Substitutions in a minibinder against a Bradyrhizobium protein

The target is a predicted pPIWI-associating nuclease group 2 domain-containing protein from Bradyrhizobium: MAKERASSAASKQSHEIAEAVRNVEIADTEAWRDLDSLSSNTLVEAVEVFGDEIRFDGTRFEGPINVHVTLQYAKDVTLSETFPGRFEARWEGDAPSIDRVLVDTSSFTR

The starting design is a 93-residue minibinder: QKIPLHLLYSVKKYPEERKKYIEVFYKFMLEEYGKYLSEDDKKFLKEKVDLIKKNLYDSKFVNEVVDDLLYFLKDFQEKHKDEIPGTYEDFNQ

Predicted starting complex, target first:
């Protein structure tokens, strides 16, 4: 069964969850291993959250993201890329808590 | 610095992005490994990169040229294994 779209009350929590995900330190998440391995100095420029696509079940929230990066291969050799991903989070007490951030870098494999 | 083979695999996969990926690859090789590339090596790289740029939408030809580059890189990395830490991806795909 697909999770419900956010209700009015959960819409406020969903908005705060989205803000927390936008500000997450990607280097502290599971996504970093996949991103860090792509270049000698991977810089995360932005985490884009699709608020209309956030789903929730009780206090748990999930949704799609795009992670925008600059891949630096050498001092003057860079490439801007965007990788799709997802987050899992929950509302814990009176604050958002991010459980997982994942990124799909399969466009760069094989 | 490891050699980013995914740039060459992306040249194979994405005709609309081929020019971007091959130019980044070429710039990388010259900037990071120029001192290990002989003049013959540099001539070879330039010729192959130019062939791809002149034939962007001939995917069969581009794939053949990329394979030439991958074979060159495998040999080049083996010759300089003490200075080149490897590749981001496996040559044996």
């Amino acid at each position: 069964m697909a999770k419900e779209r956010a209700s009015s009350a959960a819409s406020k929590q969903s908005h705060e969850i989205a803000e927390a995900v936008r500000n997450v330190e990607i280097a502290d998440t599971e996504a970093w291993r996949d991103l860090d391995s792509l270049s000698s100095n991977t810089l995360v420029e932005a985490v884009e959250v699709f608020g209309d696509e956030i789903r929730f079940d009780g206090t748990r929230f999930e949704g799609p993201i795009n992670v925008h990066v600059t891949l630096q291969y050498a001092k003057d050799v860079t490439l801007s890329e965007t990788f799709p991903g997802r987050f899992e989070a929950r509302w814990e007490g009176d604050a958002p808590s991010i459980d997982r951030v994942l990124v799909d870098t399969s466009s760069f494999t094989r | 610095q490891k050699i980013p083979l995914h740039l060459l695999y992306s040249v194979k996969k994405y005709p609309e992005e081929r020019k971007k990926y091959i130019e980044v690859f070429y710039k990388f090789m010259l900037e990071e490994y120029g001192k290990y590339l002989s003049e013959d090596d540099k001539k070879f790289l330039k010729e192959k990169v130019d062939l791809i740029k002149k034939n962007l939408y001939d995917s069969k030809f581009v794939n053949e040229v990329v394979d030439d580059l991958l074979y060159f890189l495998k040999d080049f990395q083996e010759k300089h294994k003490d200075e080149i830490p490897g590749t981001y991806e496996d040559f044996n795909q």

The binder's first two helices meet target strands running from Tyr73 to Glu81, joined by a loop at Lys75 and Asp76. Target segments Ser37 to Ser40 and Ser106 to Arg110 complete the site. All structures and outcomes here are computed, not measured. Substitutions are always in the binder, and each mutant is made from, and compared with, the running best.

Problem: Lys13 grazes target Ser106, Ser107, Thr109 and Arg110, Val24 rests on target Tyr73, and Glu89 has no stable contact. What does p.Lys13Glu/p.Val24Asn/p.Glu89Ser do?

Solution: Predicted affinity is far lower, with no reliable binding pose. A polar asparagine may suit the aromatic ring poorly, though the charge reversal could also matter.

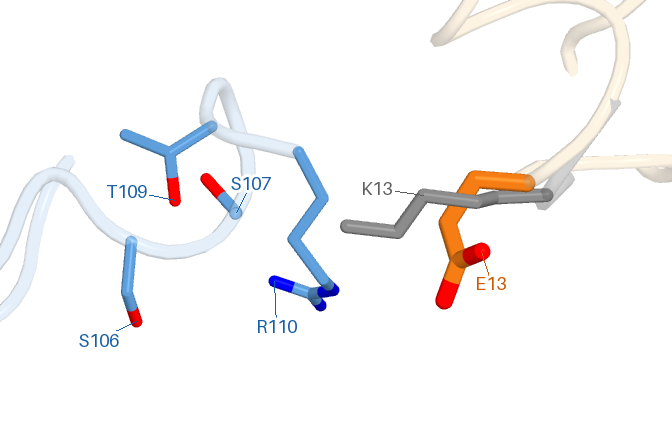
The p.Lys13Glu substitution, with the old side chain gray, the new one orange, and target Ser106, Ser107, Thr109 and Arg110 blue. Throughout, dashed lines are the polar contacts of just the one model drawn; the discussion ignores those that don't recur across predictions.

Problem: Phe28 lies against target Tyr73, while Tyr88 has no regular partner. How does p.Phe28Arg/p.Tyr88His fare?

Solution: It scores far below the running best and cannot be placed with confidence. Trading aromatic packing for a charge is a plausible cause, but neither substitution is tested alone.

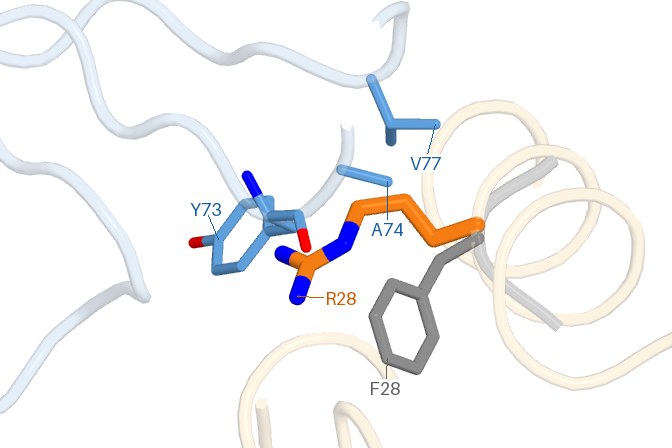
The p.Phe28Arg substitution beside target Tyr73, Ala74 and Val77.

Problem: Pro4 touches target Tyr73, and Lys27 lies along target Asp76 and Val77, hydrogen-bonding to the aspartate's backbone. What follows from p.Pro4Phe/p.Lys27Ile?

Solution: The calculation strongly disfavors it and finds no convincing complex. Isoleucine's side chain cannot donate that bond, and phenylalanine lacks proline's compact rigidity; either could contribute.

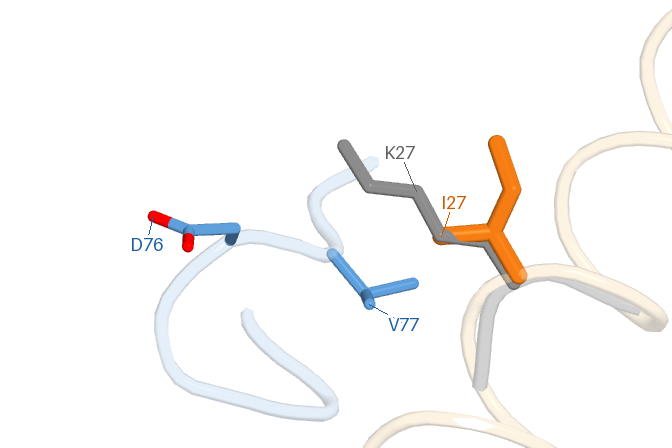
The p.Lys27Ile substitution beside target Asp76 and Val77.

Problem: Gln1 hydrogen-bonds to target Ser40, Tyr9 touches target Arg110, and Glu31 bonds to the target backbone at Lys75 and Asp76. What about p.Gln1Met/p.Tyr9Leu/p.Glu31Phe?

Solution: Binding is much less likely, by the model, and the pose is uncertain. The nonpolar replacements cannot make those hydrogen bonds, which may explain the loss.

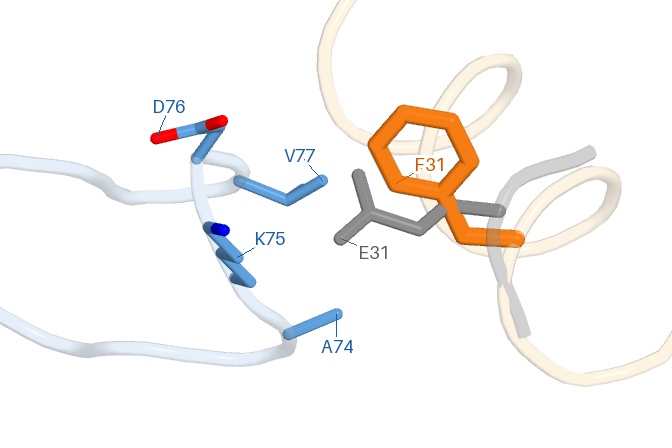
The p.Glu31Phe substitution with target Ala74 through Val77.

Problem: Leu7 contacts target Tyr73, Tyr21 contacts target Leu79 and hydrogen-bonds to target Glu81, and Glu89 is unengaged. How does p.Leu7Asn/p.Tyr21Leu/p.Glu89Gln compare?

Solution: It is expected to reduce affinity sharply. No dependable pose emerges, perhaps because hydrophobic packing and a hydrogen bond are removed together.

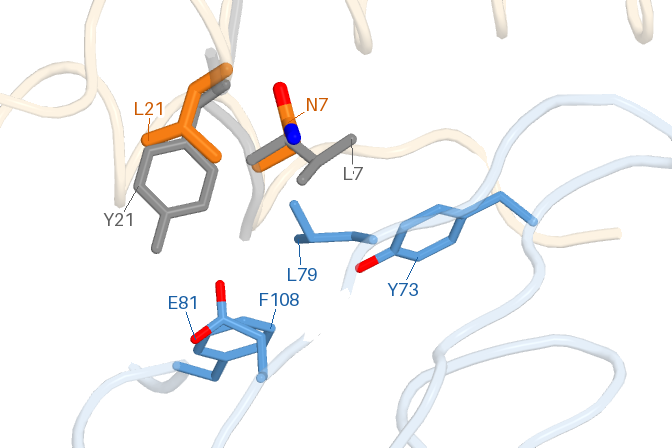
The p.Leu7Asn/p.Tyr21Leu substitutions with target Tyr73, Leu79, Glu81 and Phe108.

Problem: Ser10 only brushes target Ser107 and Phe108, while Lys54 and Glu83 make no lasting target contact. What does p.Ser10Leu/p.Lys54Glu/p.Glu83Lys do?

Solution: Predicted affinity is higher, and all three substitutions enter the running best. Leu10 settles against target Phe108, and binder Phe28 gains contact with target Ala74. Covering the aromatic ring with leucine seems the likeliest benefit, although it is not isolated.

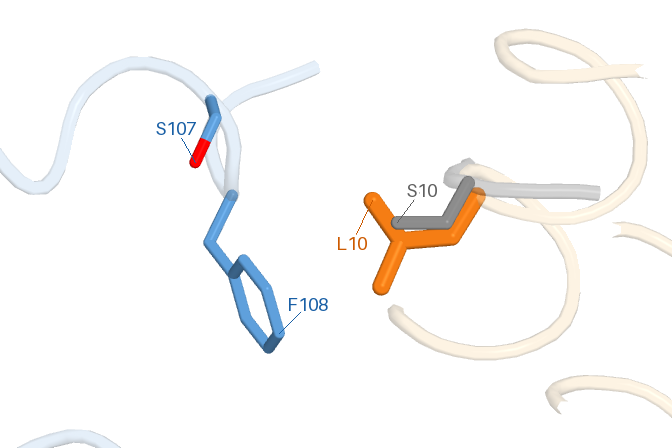
The p.Ser10Leu substitution beside target Ser107 and Phe108.

Problem: Val24 sits against target Tyr73. What happens with the longer side chain of p.Val24Met?

Solution: The mutant scores far below the running best, with no trustworthy pose. Since methionine is also hydrophobic, limited space is a likely reason.

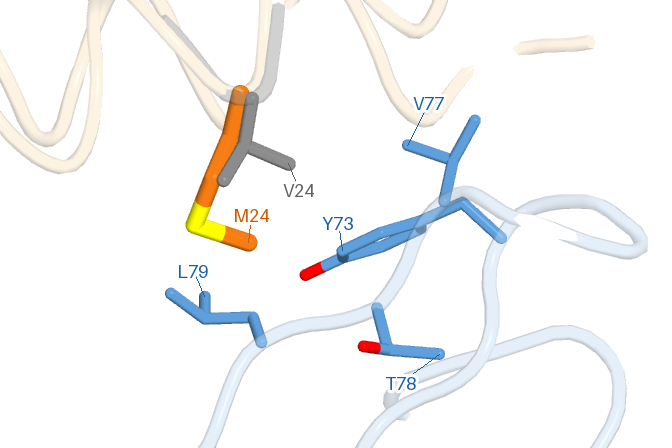
The p.Val24Met substitution with target Tyr73, Val77, Thr78 and Leu79.

Problem: Phe91 skims target Ser37 and Leu38. Does the added hydroxyl of p.Phe91Tyr matter?

Solution: Predicted affinity is essentially unchanged, so Phe91 stays. Tyr91 has no persistent contact, suggesting a peripheral position, though binder Tyr14 now meets target Ser107.

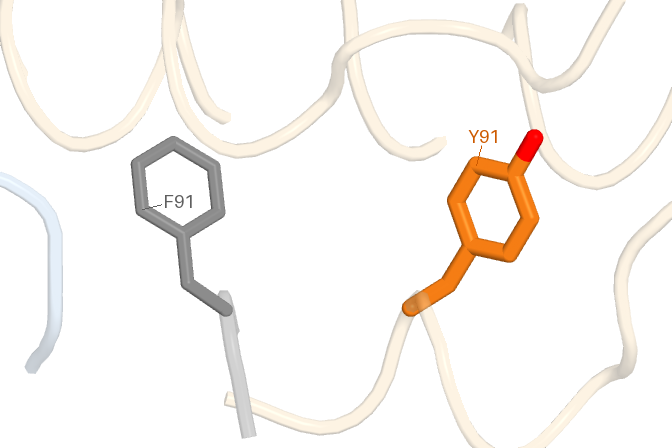
The p.Phe91Tyr substitution, with no target residue near enough to draw.

Problem: Glu17, in a loop, has no regular target contact. What does the charge reversal p.Glu17Lys bring?

Solution: It is favored by the calculation and joins the running best. Lys17 just reaches target Glu81, while binder Tyr88 gains packing against target Tyr73 and a hydrogen bond to the target Ser39 backbone. A positive charge probably suits the nearby glutamate better.

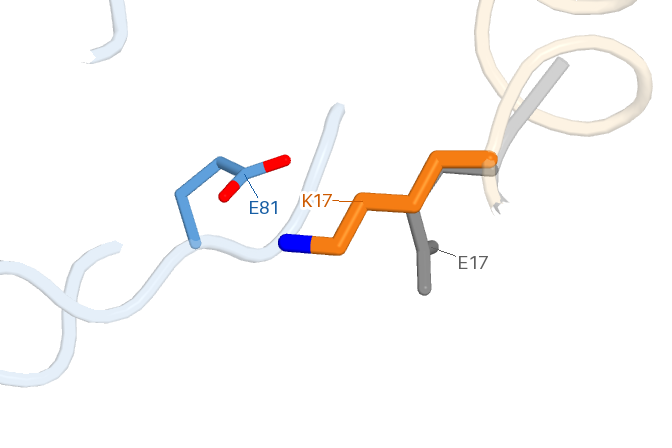
The p.Glu17Lys substitution near target Glu81.

Problem: Pro4 leans on target Tyr73. How does p.Pro4Met fare?

Solution: Predicted affinity falls steeply. Met4 leaves the ring, and although binder Ile3 now touches it, binder His6 loses its packing and hydrogen bond there. Proline may hold this end of the binder in position.

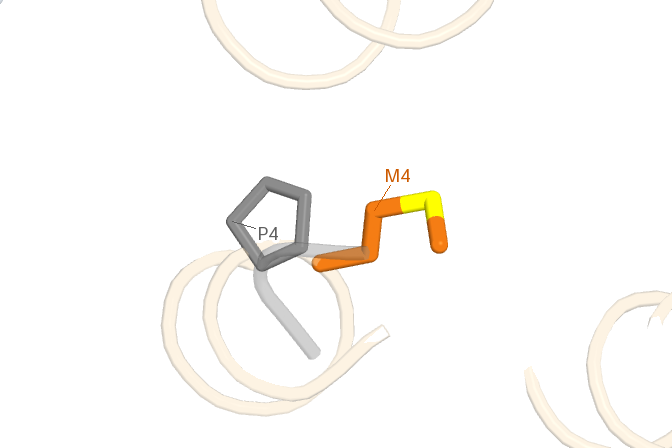
The p.Pro4Met substitution in close-up.

Problem: Leu10 covers target Phe108. What does its isomer do in p.Leu10Ile?

Solution: It scores below the running best. Ile10 still touches the ring, but other contacts go, including binder Val24 with target Tyr73 and binder Tyr88 with target Ser39. Branching nearer the backbone may shift how the helix sits.

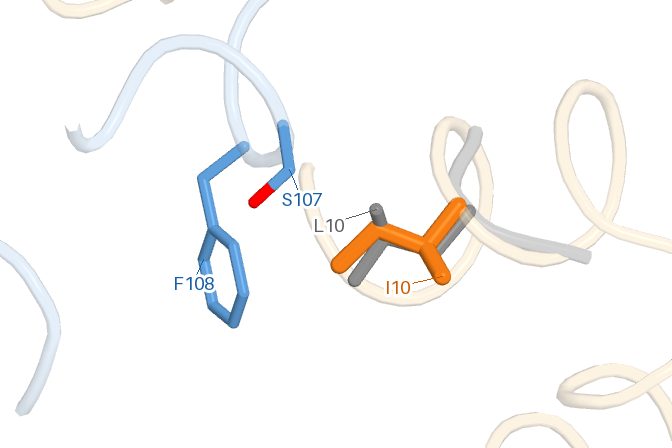
The p.Leu10Ile substitution beside target Ser107 and Phe108.

Problem: Glu31 touches target Val77 and lies near the like charge of target Asp76. What comes of p.Glu31Arg?

Solution: The two designs score about level, and Glu31 stays. Arg31 keeps the packing, forms a salt bridge with target Asp76 and bonds to the target Lys75 backbone. These contacts do not explain the lack of gain.

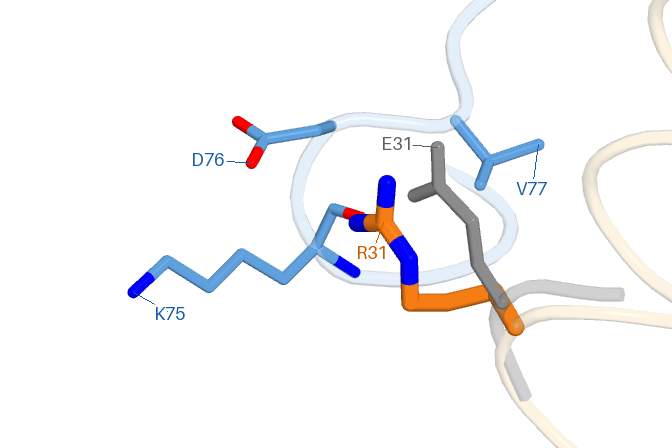
The p.Glu31Arg substitution with target Lys75, Asp76 and Val77.

Problem: Glu32 rests against target Ala74. What is the effect of shortening it with p.Glu32Asp?

Solution: This is expected to reduce affinity. Asp32 hardly reaches the alanine, and binder Tyr88 loses its bond to target Ser39. Glutamate's extra methylene probably supplies useful reach.

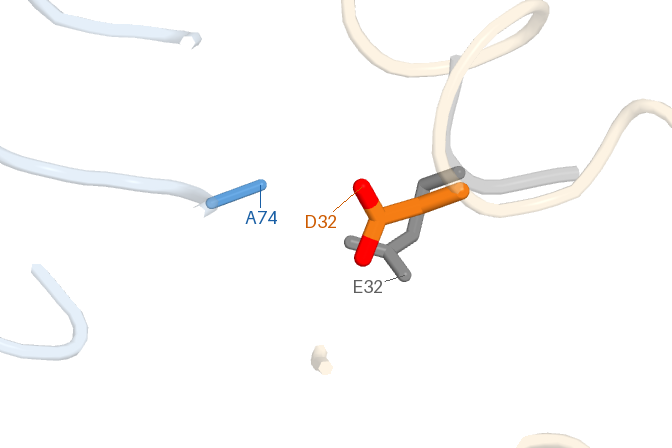
The p.Glu32Asp substitution beside target Ala74.

Problem: Lys13 now bonds to the target backbone at Ser106, Ser107 and Thr109, Phe28 contacts target Tyr73, Ala74 and Val77, and Glu31 touches that same valine. What does p.Lys13Ala/p.Phe28Leu/p.Glu31Arg do?

Solution: It is strongly disfavored by the calculation. Ala13 loses the backbone bonds, Leu28 misses target Ala74, and Arg31 makes no salt bridge. Since the arginine alone is neutral, suspicion falls on the other two substitutions.

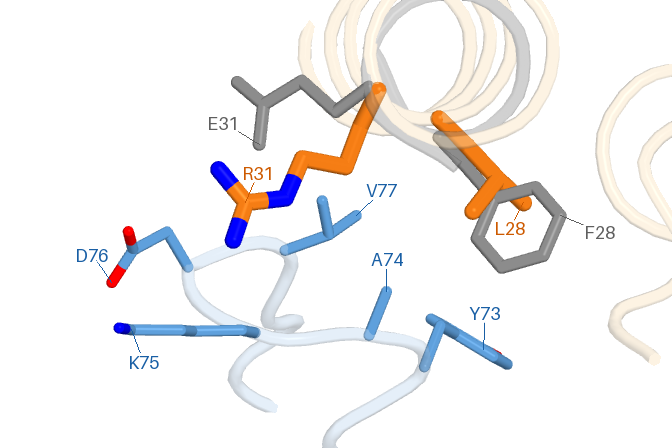
The p.Phe28Leu/p.Glu31Arg substitutions with target Tyr73 through Val77.

Problem: Gln1 bonds to target Ser40, Tyr14 touches target Ser107, and Val24 touches target Tyr73. How does p.Gln1Gly/p.Tyr14Glu/p.Val24Ala compare?

Solution: Predicted affinity is lower. Gly1 and Glu14 hold no stable contacts, and Ala24 meets target Leu79 instead of the tyrosine. Alanine may be too small, though its effect cannot be separated from the others.

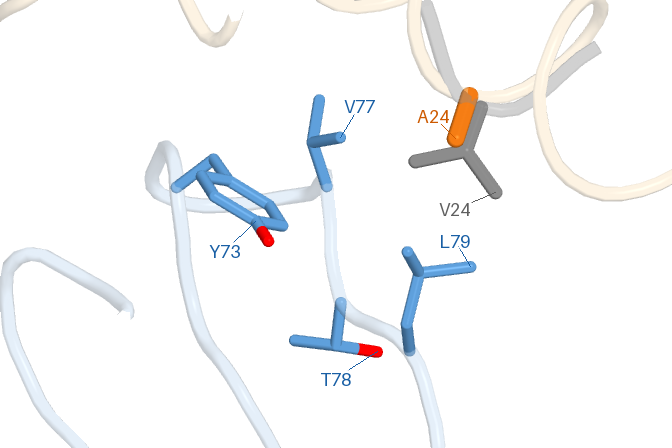
The p.Val24Ala substitution with target Tyr73, Val77, Thr78 and Leu79.

Problem: Leu10 lies on target Phe108, and Tyr21 lies against target Leu79 and Glu81, hydrogen-bonding to the latter. What about p.Leu10Val/p.Tyr21Ile?

Solution: By the model, this mutant is far less likely to bind. Val10 keeps its partner, but Ile21 merely grazes target Val77, and binder Lys20 loses its salt bridge to target Glu81. Both the missing tyrosine and the branching at position 10 may contribute.

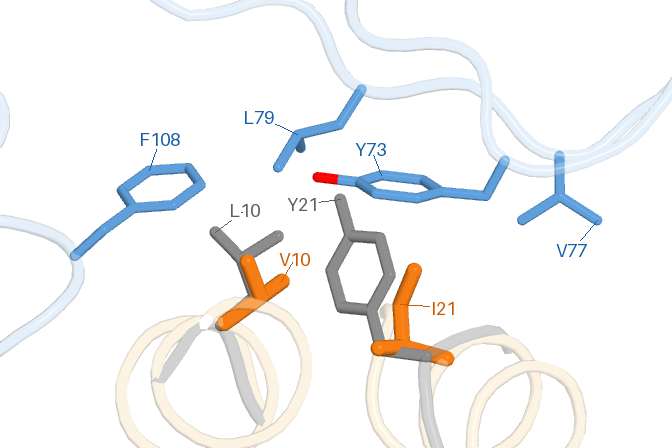
The p.Leu10Val/p.Tyr21Ile substitutions with target Tyr73, Val77, Leu79 and Phe108.

Problem: Gln1 bonds to target Ser40, and Tyr14 touches target Ser107. What follows from p.Gln1Gly/p.Tyr14Val?

Solution: The pair is expected to enhance affinity and enters the running best. Neither new residue holds a target contact, and the salt bridge to target Glu81 passes from binder Lys20 to Lys17. The contacts leave the gain unexplained, but it suggests that the earlier Gly1 mutant suffers from Glu14 or Ala24.

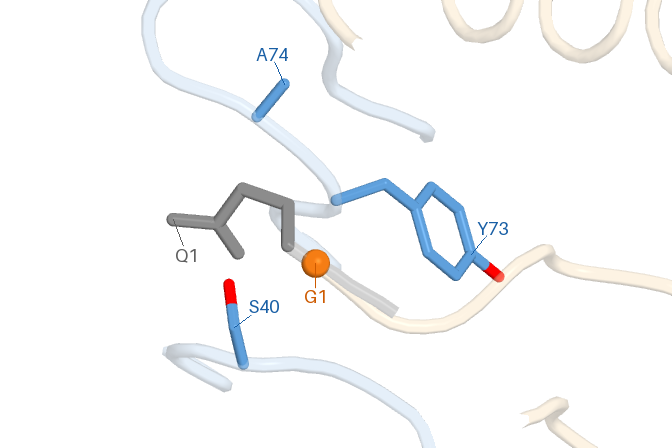
The p.Gln1Gly substitution with target Ser40, Tyr73 and Ala74.

Problem: His6 nestles among target Leu38, Tyr73 and Phe108 and hydrogen-bonds to the tyrosine. How does p.His6Met fare?

Solution: Predicted affinity is much lower. Met6 touches both rings but loses the leucine contact and the hydrogen bond, while binder Pro4, Leu7 and Val24 all leave target Tyr73. Histidine's polar ring probably helps organize this cluster.

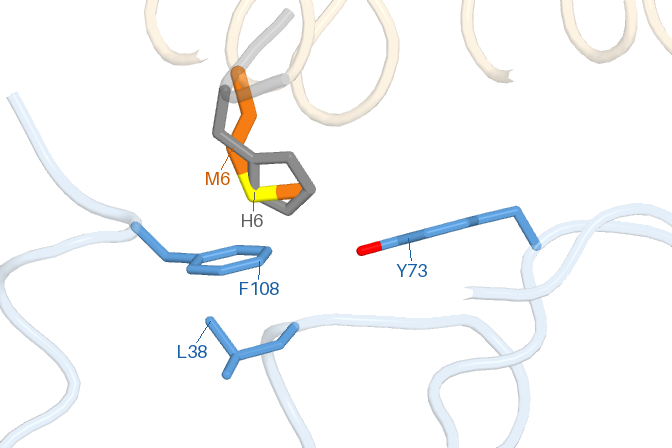
The p.His6Met substitution with target Leu38, Tyr73 and Phe108.

Problem: Leu7 contacts target Tyr73, Leu10 contacts target Phe108, and Glu31 bonds to the target backbone at Lys75 and Asp76. What does p.Leu7Trp/p.Leu10Gln/p.Glu31Phe do?

Solution: It scores far below the running best, and no credible pose is found. Crowding at position 7, polarity at 10 and lost hydrogen bonds at 31 are all possible causes.

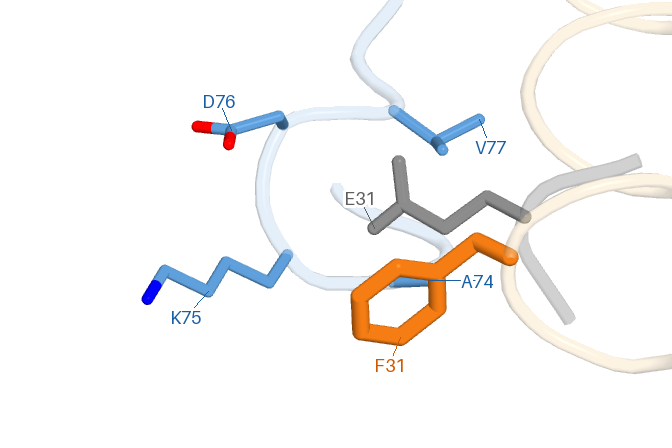
The p.Glu31Phe substitution with target Ala74 through Val77.

The overall best carries p.Gln1Gly/p.Ser10Leu/p.Tyr14Val/p.Glu17Lys/p.Lys54Glu/p.Glu83Lys, with a confidently modelled interface and far higher predicted affinity than the start: GKIPLHLLYLVKKVPEKRKKYIEVFYKFMLEEYGKYLSEDDKKFLKEKVDLIKENLYDSKFVNEVVDDLLYFLKDFQEKHKDKIPGTYEDFNQ

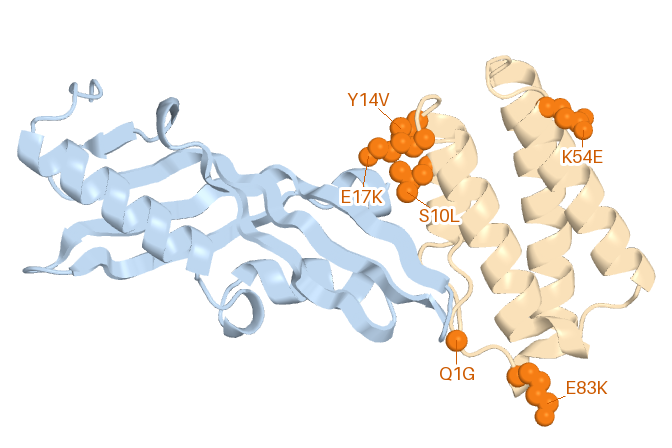
The final complex, with the target pale blue, the binder pale orange, and side chains that differ from the start as orange spheres.

The predictions favor a binder that closely surrounds target Tyr73, using rigid Pro4, hydrogen-bonding His6, aliphatic Leu7, compact Val24 and aromatic Phe28 and Tyr88. Against target Phe108, they prefer leucine at binder position 10 to its beta-branched isomer.

Around this core, they favor a positive binder residue 17 near target Glu81, which also takes a hydrogen bond from binder Tyr21, and the reach of glutamate at binder position 32. Binder Lys13, Lys27 and Glu31 offer long polar side chains to the target backbone, with arginine tolerated at 31.

The clearest things to avoid, by the model, are methionine at binder positions 4, 6 or 24, isoleucine at 10 and aspartate at 32. Mutants that put polar residues at 7, 24 or 28, or remove hydrogen-bonding groups at 13, 21, 27 or 31, are also strongly disfavored, though that evidence comes only from combined substitutions.